Researcher: A glutamate on a helix near the C-terminus marks this site on a histidine phosphatase family protein from Actinomycetes. The binder is a nanobody.

The target sequence is: MEIDLERVRDVLDDGGAAAGTSRVLVDRLWPRGVRKDRLVHDRWDKDVAPSTELRTAFHGGDLGFEAFAERYRAELAESGAAEALLSAAREAGTERLSLLYAAADAEHNHALVLREVLEETQGSRDA

The starting nanobody is: QVQLQESGGGLVQPGGSLRLSCAASGFTISNHIMYWVRQAPEKGLEWVSTIYAKPGYTYYKDSVKGRFTVSRDNAKNTLYLQMNSLKPEDAAQYYCAKLGSSGPYIGKINLSRGQGTQVTVSS

How should I read the comparisons?

Modeller: All structures and outcomes here are computed, not measured. Each variant is compared with the reference, the best design so far. Numbering runs sequentially along each chain and follows no antibody scheme.

Researcher: In the binder's CDR3, Ile106 only grazes target Ser79. What does I106T do?

Modeller: It gives a predicted loss. The variant cannot be placed reliably on the target, and so faint an original contact doesn't explain why.

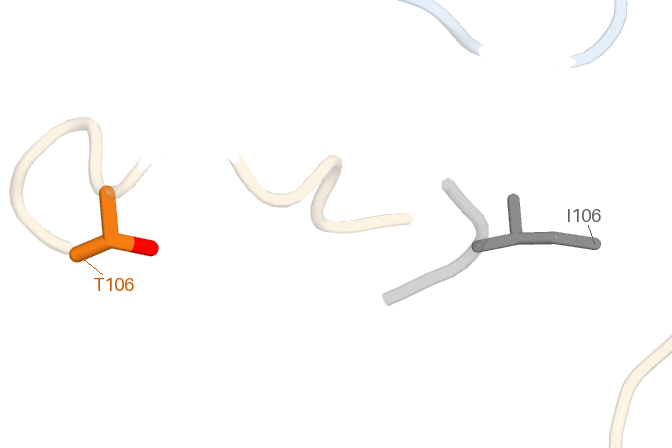
I106T overlaid on the earlier pose, old side chain gray and new orange, with no target residue (blue in other close-ups) near enough to draw. The close-ups each come from a single predicted structure, whose polar contacts are dashed; the text goes by what most predictions agree on, which may be fewer bonds.

Researcher: Tyr59 in CDR2 rests against target Arg73, Ala74 and Ala77. What about Y59N?

Modeller: Predicted binding is weaker, and the pose is again uncertain. A small polar amide probably cannot cover that stretch of helix as the ring does.

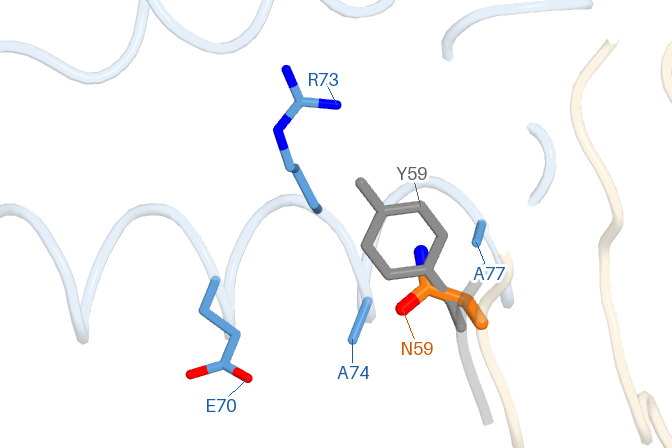
Y59N with target Glu70, Arg73, Ala74 and Ala77.

Researcher: Nearby, binder Tyr57 touches target Glu120 and hydrogen-bonds to it. How does Y57W fare?

Modeller: The modelled interaction gets much stronger, and this becomes the reference. Trp57 lies against target Arg73, Glu116, Val117 and Glu120, while binder Lys54 gains a salt bridge to target Glu116. The larger ring seems to span the valine and the carbon stems of the charged side chains, outweighing the lost hydrogen bond.

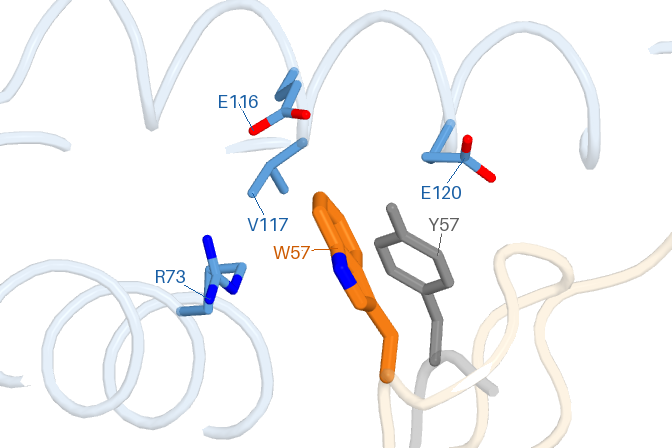
Y57W with target Arg73, Glu116, Val117 and Glu120.

Researcher: Besides that bridge, Lys54 touches target Glu120, while its CDR2 neighbour Pro55 has no lasting contact. What if K54R and P55N come together?

Modeller: The pair is predicted to be damaging. Both new residues engage target Glu120, the arginine with a salt bridge, but the bridge to Glu116 goes and binder Trp57 loses its packing against Glu120. The new contacts may simply displace better ones.

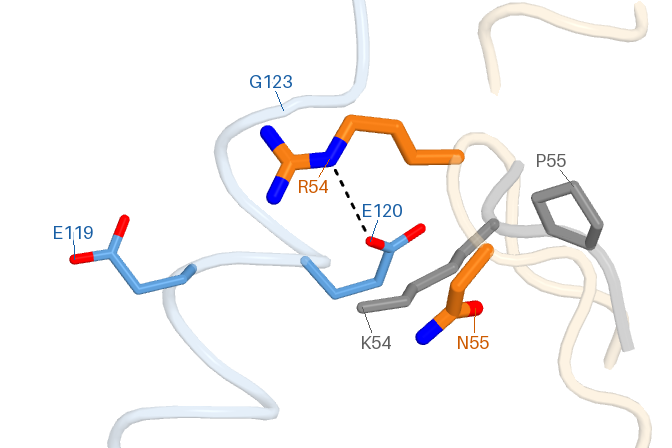
K54R and P55N with target Glu119, Glu120 and Gly123, the old binder overlaid on the new pose.

Researcher: And P55N alone, replacing only that uninvolved proline?

Modeller: That is a large predicted loss. Asn55 hydrogen-bonds to target Glu120 through both backbone and side chain, yet binder Lys54 loses its bridge, and binder Lys108 leaves target Gly80 and Ala84. Removing the rigid proline may let the loop resettle at a cost elsewhere.

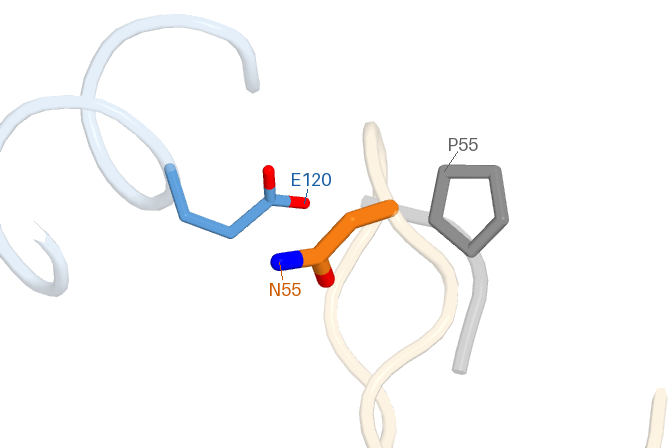
P55N with target Glu120, the old binder overlaid on the new pose.

Researcher: Binder Trp57 covers target Arg73, Glu116, Val117 and Glu120. What happens with W57R?

Modeller: By the model, this variant is far less likely to bind. Arg57 forms a salt bridge with target Glu120, but brings its positive charge close to Arg73 and no longer covers Glu116 or Val117. Despite its glutamates, this patch appears to prefer a broad, neutral ring.

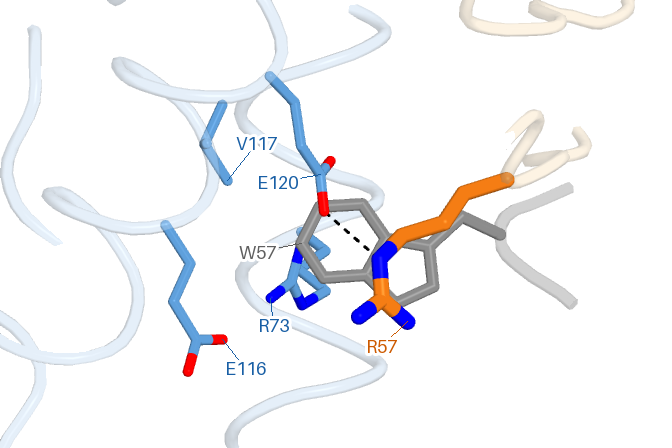
W57R with target Arg73, Glu116, Val117 and Glu120.

Researcher: Ile33 in CDR1 touches target Thr121 and Ser124, with a backbone hydrogen bond to the serine. What about I33V together with P55N, at the proline that lacks contacts?

Modeller: Predicted binding is stronger, and both changes enter the reference. The pose shifts: Val33 meets target Glu83 and Thr121, Asn55 hydrogen-bonds to target Glu120, and binder Thr50 and Tyr52 bond to the backbone of target Ala77. Binder Trp57 gives up some packing, and Lys54 its bridge. Since P55N alone is predicted to be damaging, the smaller valine may permit a fit that suits the asparagine. No variant shows what I33V does by itself.

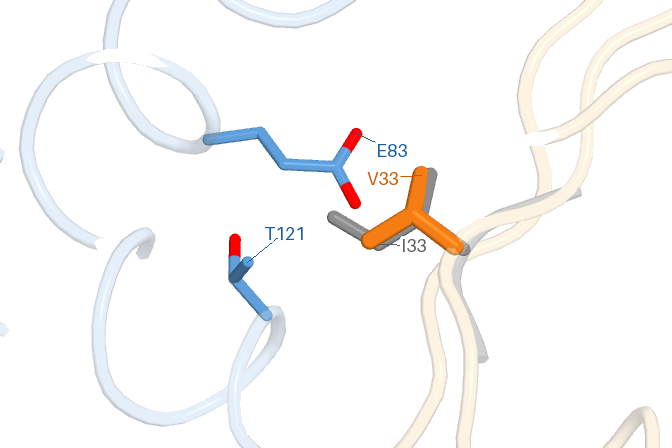
I33V with target Glu83 and Thr121, the old binder overlaid on the new pose.

Researcher: Leu111 in CDR3 makes no consistent contact with the target. Does L111I matter?

Modeller: It is predicted to be tolerated, with no clear difference, so the reference keeps leucine. Isoleucine makes no lasting contact either, which probably explains the indifference.

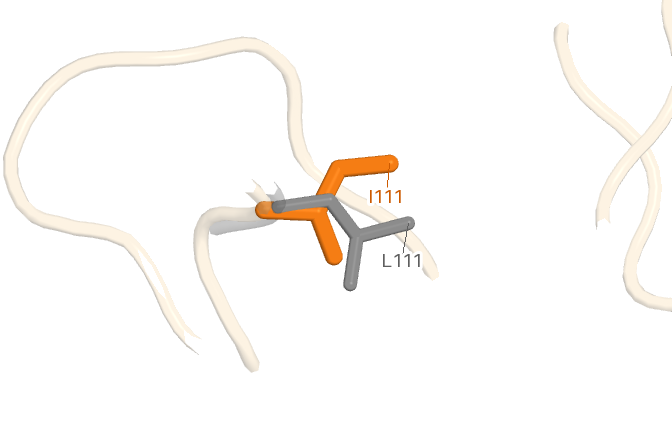
L111I, with no target residue near enough to draw.

Researcher: Ala53 in CDR2 shares a backbone-to-backbone hydrogen bond with target Glu120. What does A53N do?

Modeller: The modelled interaction gets weaker. Asn53 instead touches target Thr121 and bonds to its backbone, while binder Lys54 loses contact with target Gly123. The longer polar side chain may disturb the loop's fit at the helix end.

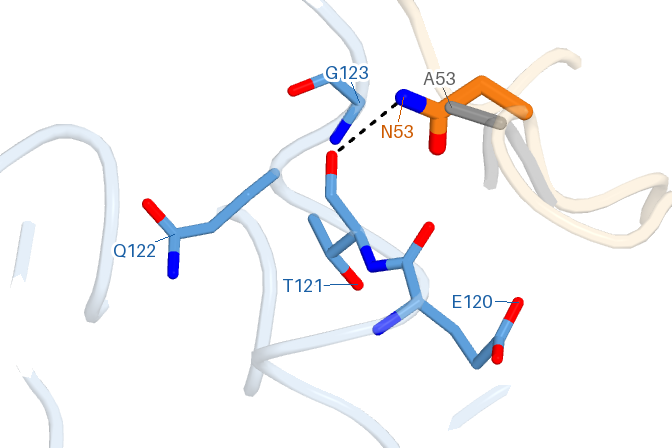
A53N with target Glu120, Thr121, Gln122 and Gly123.

Researcher: And A53P, replacing the same backbone-bonded alanine?

Modeller: That brings a predicted gain and is carried forward. Pro53 lacks the hydrogen bond but nestles against target Glu120 and Thr121. Binder Gly56 gains a backbone bond to target Glu120, and binder Trp57 regains target Arg73. Proline plausibly offers a compact nonpolar surface while holding the loop in a suitable shape.

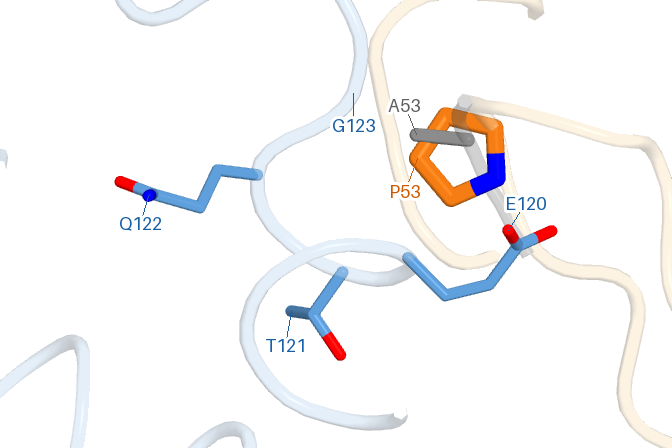
A53P with target Glu120, Thr121, Gln122 and Gly123.

Researcher: Binder Val33 sits against target Glu83 and Thr121. How does V33R compare?

Modeller: Predicted binding is much weaker. The nanobody adopts a different pose, with Arg33 bonding to the backbone of target Ala17, outside the site. There is probably too little room for arginine in the reference pose, even with a glutamate nearby.

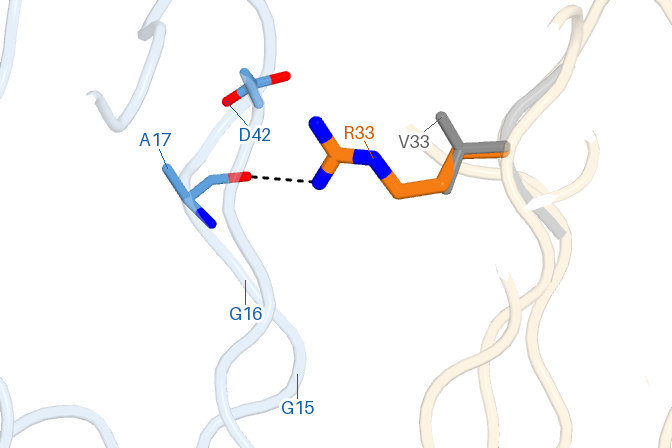
V33R with target Gly15, Gly16, Ala17 and Asp42, the old binder overlaid on the new pose.

Researcher: In CDR3, Ile106 skims target Ser79. Binder Lys108 touches target Asp47, Ser79 and Ala81, with a salt bridge to the aspartate and a backbone bond to the serine. What about I106W with K108D?

Modeller: Together they give a predicted loss. Neither new residue holds a contact, and binder Ile109 comes away from target Gly80 and Ala84. Repulsion between the new aspartate and target Asp47 is plausible, but the bulky tryptophan could also contribute.

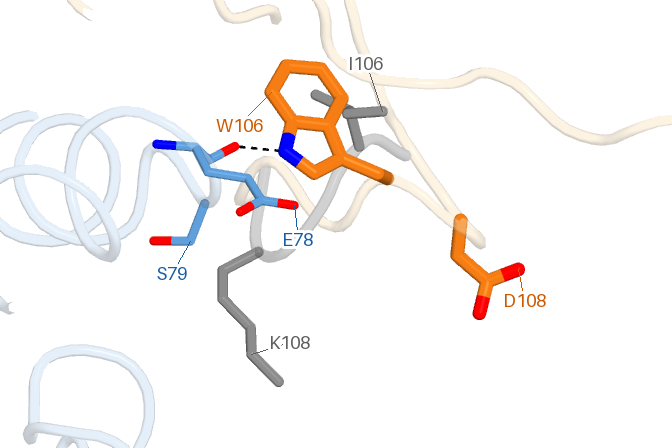
K108D and I106W with target Glu78 and Ser79, the old binder overlaid on the new pose.

Researcher: Binder Tyr59 still lies along target Arg73, Ala74 and Ala77. What does Y59R give?

Modeller: The model makes it less likely to bind. Arg59 reaches target Glu70 for a salt bridge and keeps Arg73 and Ala77, but leaves Ala74. Binder Gly56 also loses its bond to target Glu120. An added charge pair apparently cannot replace the ring's fit.

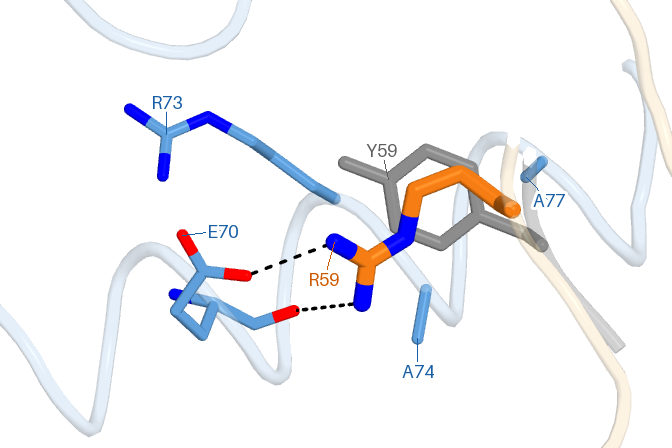
Y59R with target Glu70, Arg73, Ala74 and Ala77.

Researcher: Binder Lys54 now touches target Glu120 and Gly123, bonding backbone to backbone with the glutamate. Tyr105 in CDR3 has no stable contact. What about K54R with Y105R?

Modeller: Predicted binding is about the same, and neither is kept. Arg54 preserves the backbone bond and adds a salt bridge to target Glu119, while Arg105 finds no steady partner. The new bridge may be worth little because water competes for those charges.

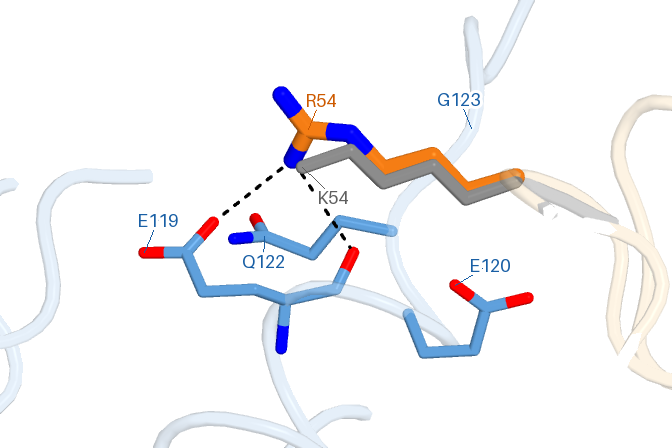
K54R with target Glu119, Glu120, Gln122 and Gly123.

Researcher: K108Q removes the binder charge that pairs with target Asp47, at a residue also touching Ser79 and Ala81. What follows?

Modeller: The modelled interaction is essentially unchanged, and lysine stays. Gln108 still touches target Asp47 and Ala81 and keeps the backbone bond to Ser79. This suggests that packing and backbone bonding matter more here than the salt bridge.

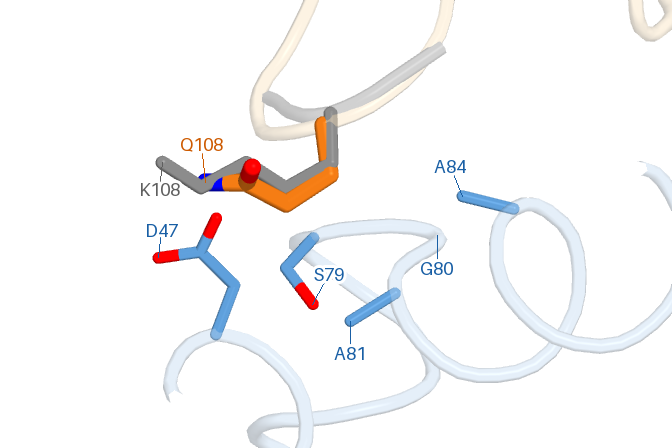
K108Q with target Asp47, Ser79, Gly80, Ala81 and Ala84.

Researcher: Next door in CDR3, Ile109 presses on target Gly80 and Ala84. How does I109H do?

Modeller: It is predicted to be severely damaging. His109 touches target Ala81 and Ala84 but leaves Gly80, and binder Lys108 loses its backbone bond to target Ser79. A flat, polar ring probably fits over the glycine less well, unsettling its neighbour.

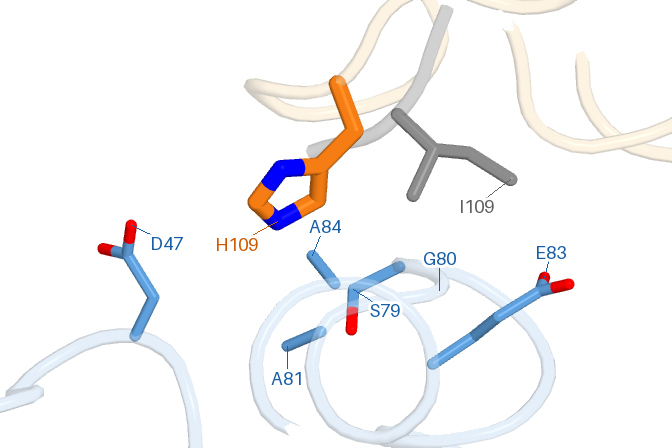
I109H with target Asp47, Ser79, Gly80, Ala81, Glu83 and Ala84.

Researcher: What about Y59V, at the binder tyrosine covering target Arg73, Ala74 and Ala77?

Modeller: The result is a predicted loss. Val59 retains target Arg73 and Ala74 but misses Ala77. Binder Thr50 loses its bond to that alanine, and binder Val33 leaves target Glu83 and Thr121. With asparagine and arginine also disfavored, the position seems to need tyrosine's reach and flat face.

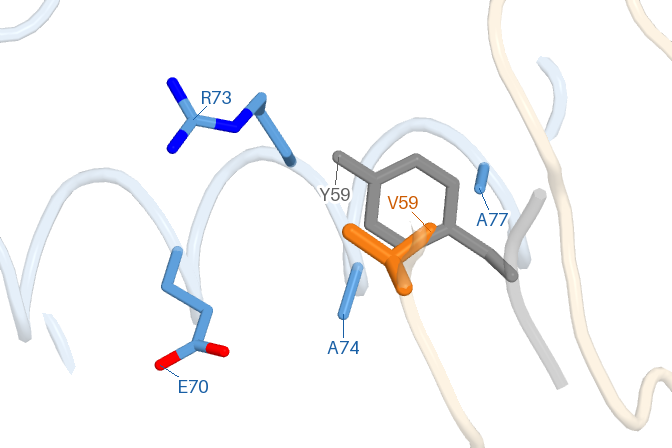
Y59V with target Glu70, Arg73, Ala74 and Ala77.

Researcher: Which design ranks highest overall?

Modeller: The one carrying I33V, A53P, P55N and Y57W. Its predicted binding is far stronger than that of the start, and its interface is modelled with confidence.

Its sequence is: QVQLQESGGGLVQPGGSLRLSCAASGFTISNHVMYWVRQAPEKGLEWVSTIYPKNGWTYYKDSVKGRFTVSRDNAKNTLYLQMNSLKPEDAAQYYCAKLGSSGPYIGKINLSRGQGTQVTVSS

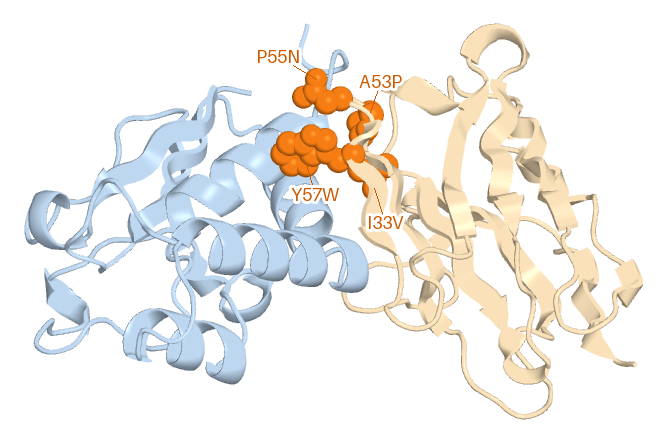
The whole final complex, target pale blue and binder pale orange, with side chains that differ from the start as orange spheres.

Researcher: So what does this target want from a binder?

Modeller: The predictions favor aromatic cover on its helices: binder Trp57 over target Arg73, Glu116 and Glu120, and binder Tyr59 along target Arg73, Ala74 and Ala77. They also favor a CDR2 fitted around target Glu120, with compact Pro53 and hydrogen bonds from binder residues 54 to 57. Binder Asn55 is favored only alongside the small Val33.

In CDR3, they favor nonpolar Ile109 over target Gly80 and Ala84, and a long side chain at binder position 108, lysine or glutamine, that preserves the backbone bond to target Ser79. Binder Tyr35 bonds to target Glu83, and binder Trp47, Thr50 and Tyr52 gather at target Ala77, though no variant probes them.

They disfavor arginine at binder positions 33, 57 and 59, small replacements for Tyr59, asparagine at 53, threonine at 106, histidine at 109, and I106W combined with K108D. Although the site is rich in acidic residues, no variant that adds positive charge brings a predicted gain, so close fit and backbone hydrogen bonds appear to be the better guide.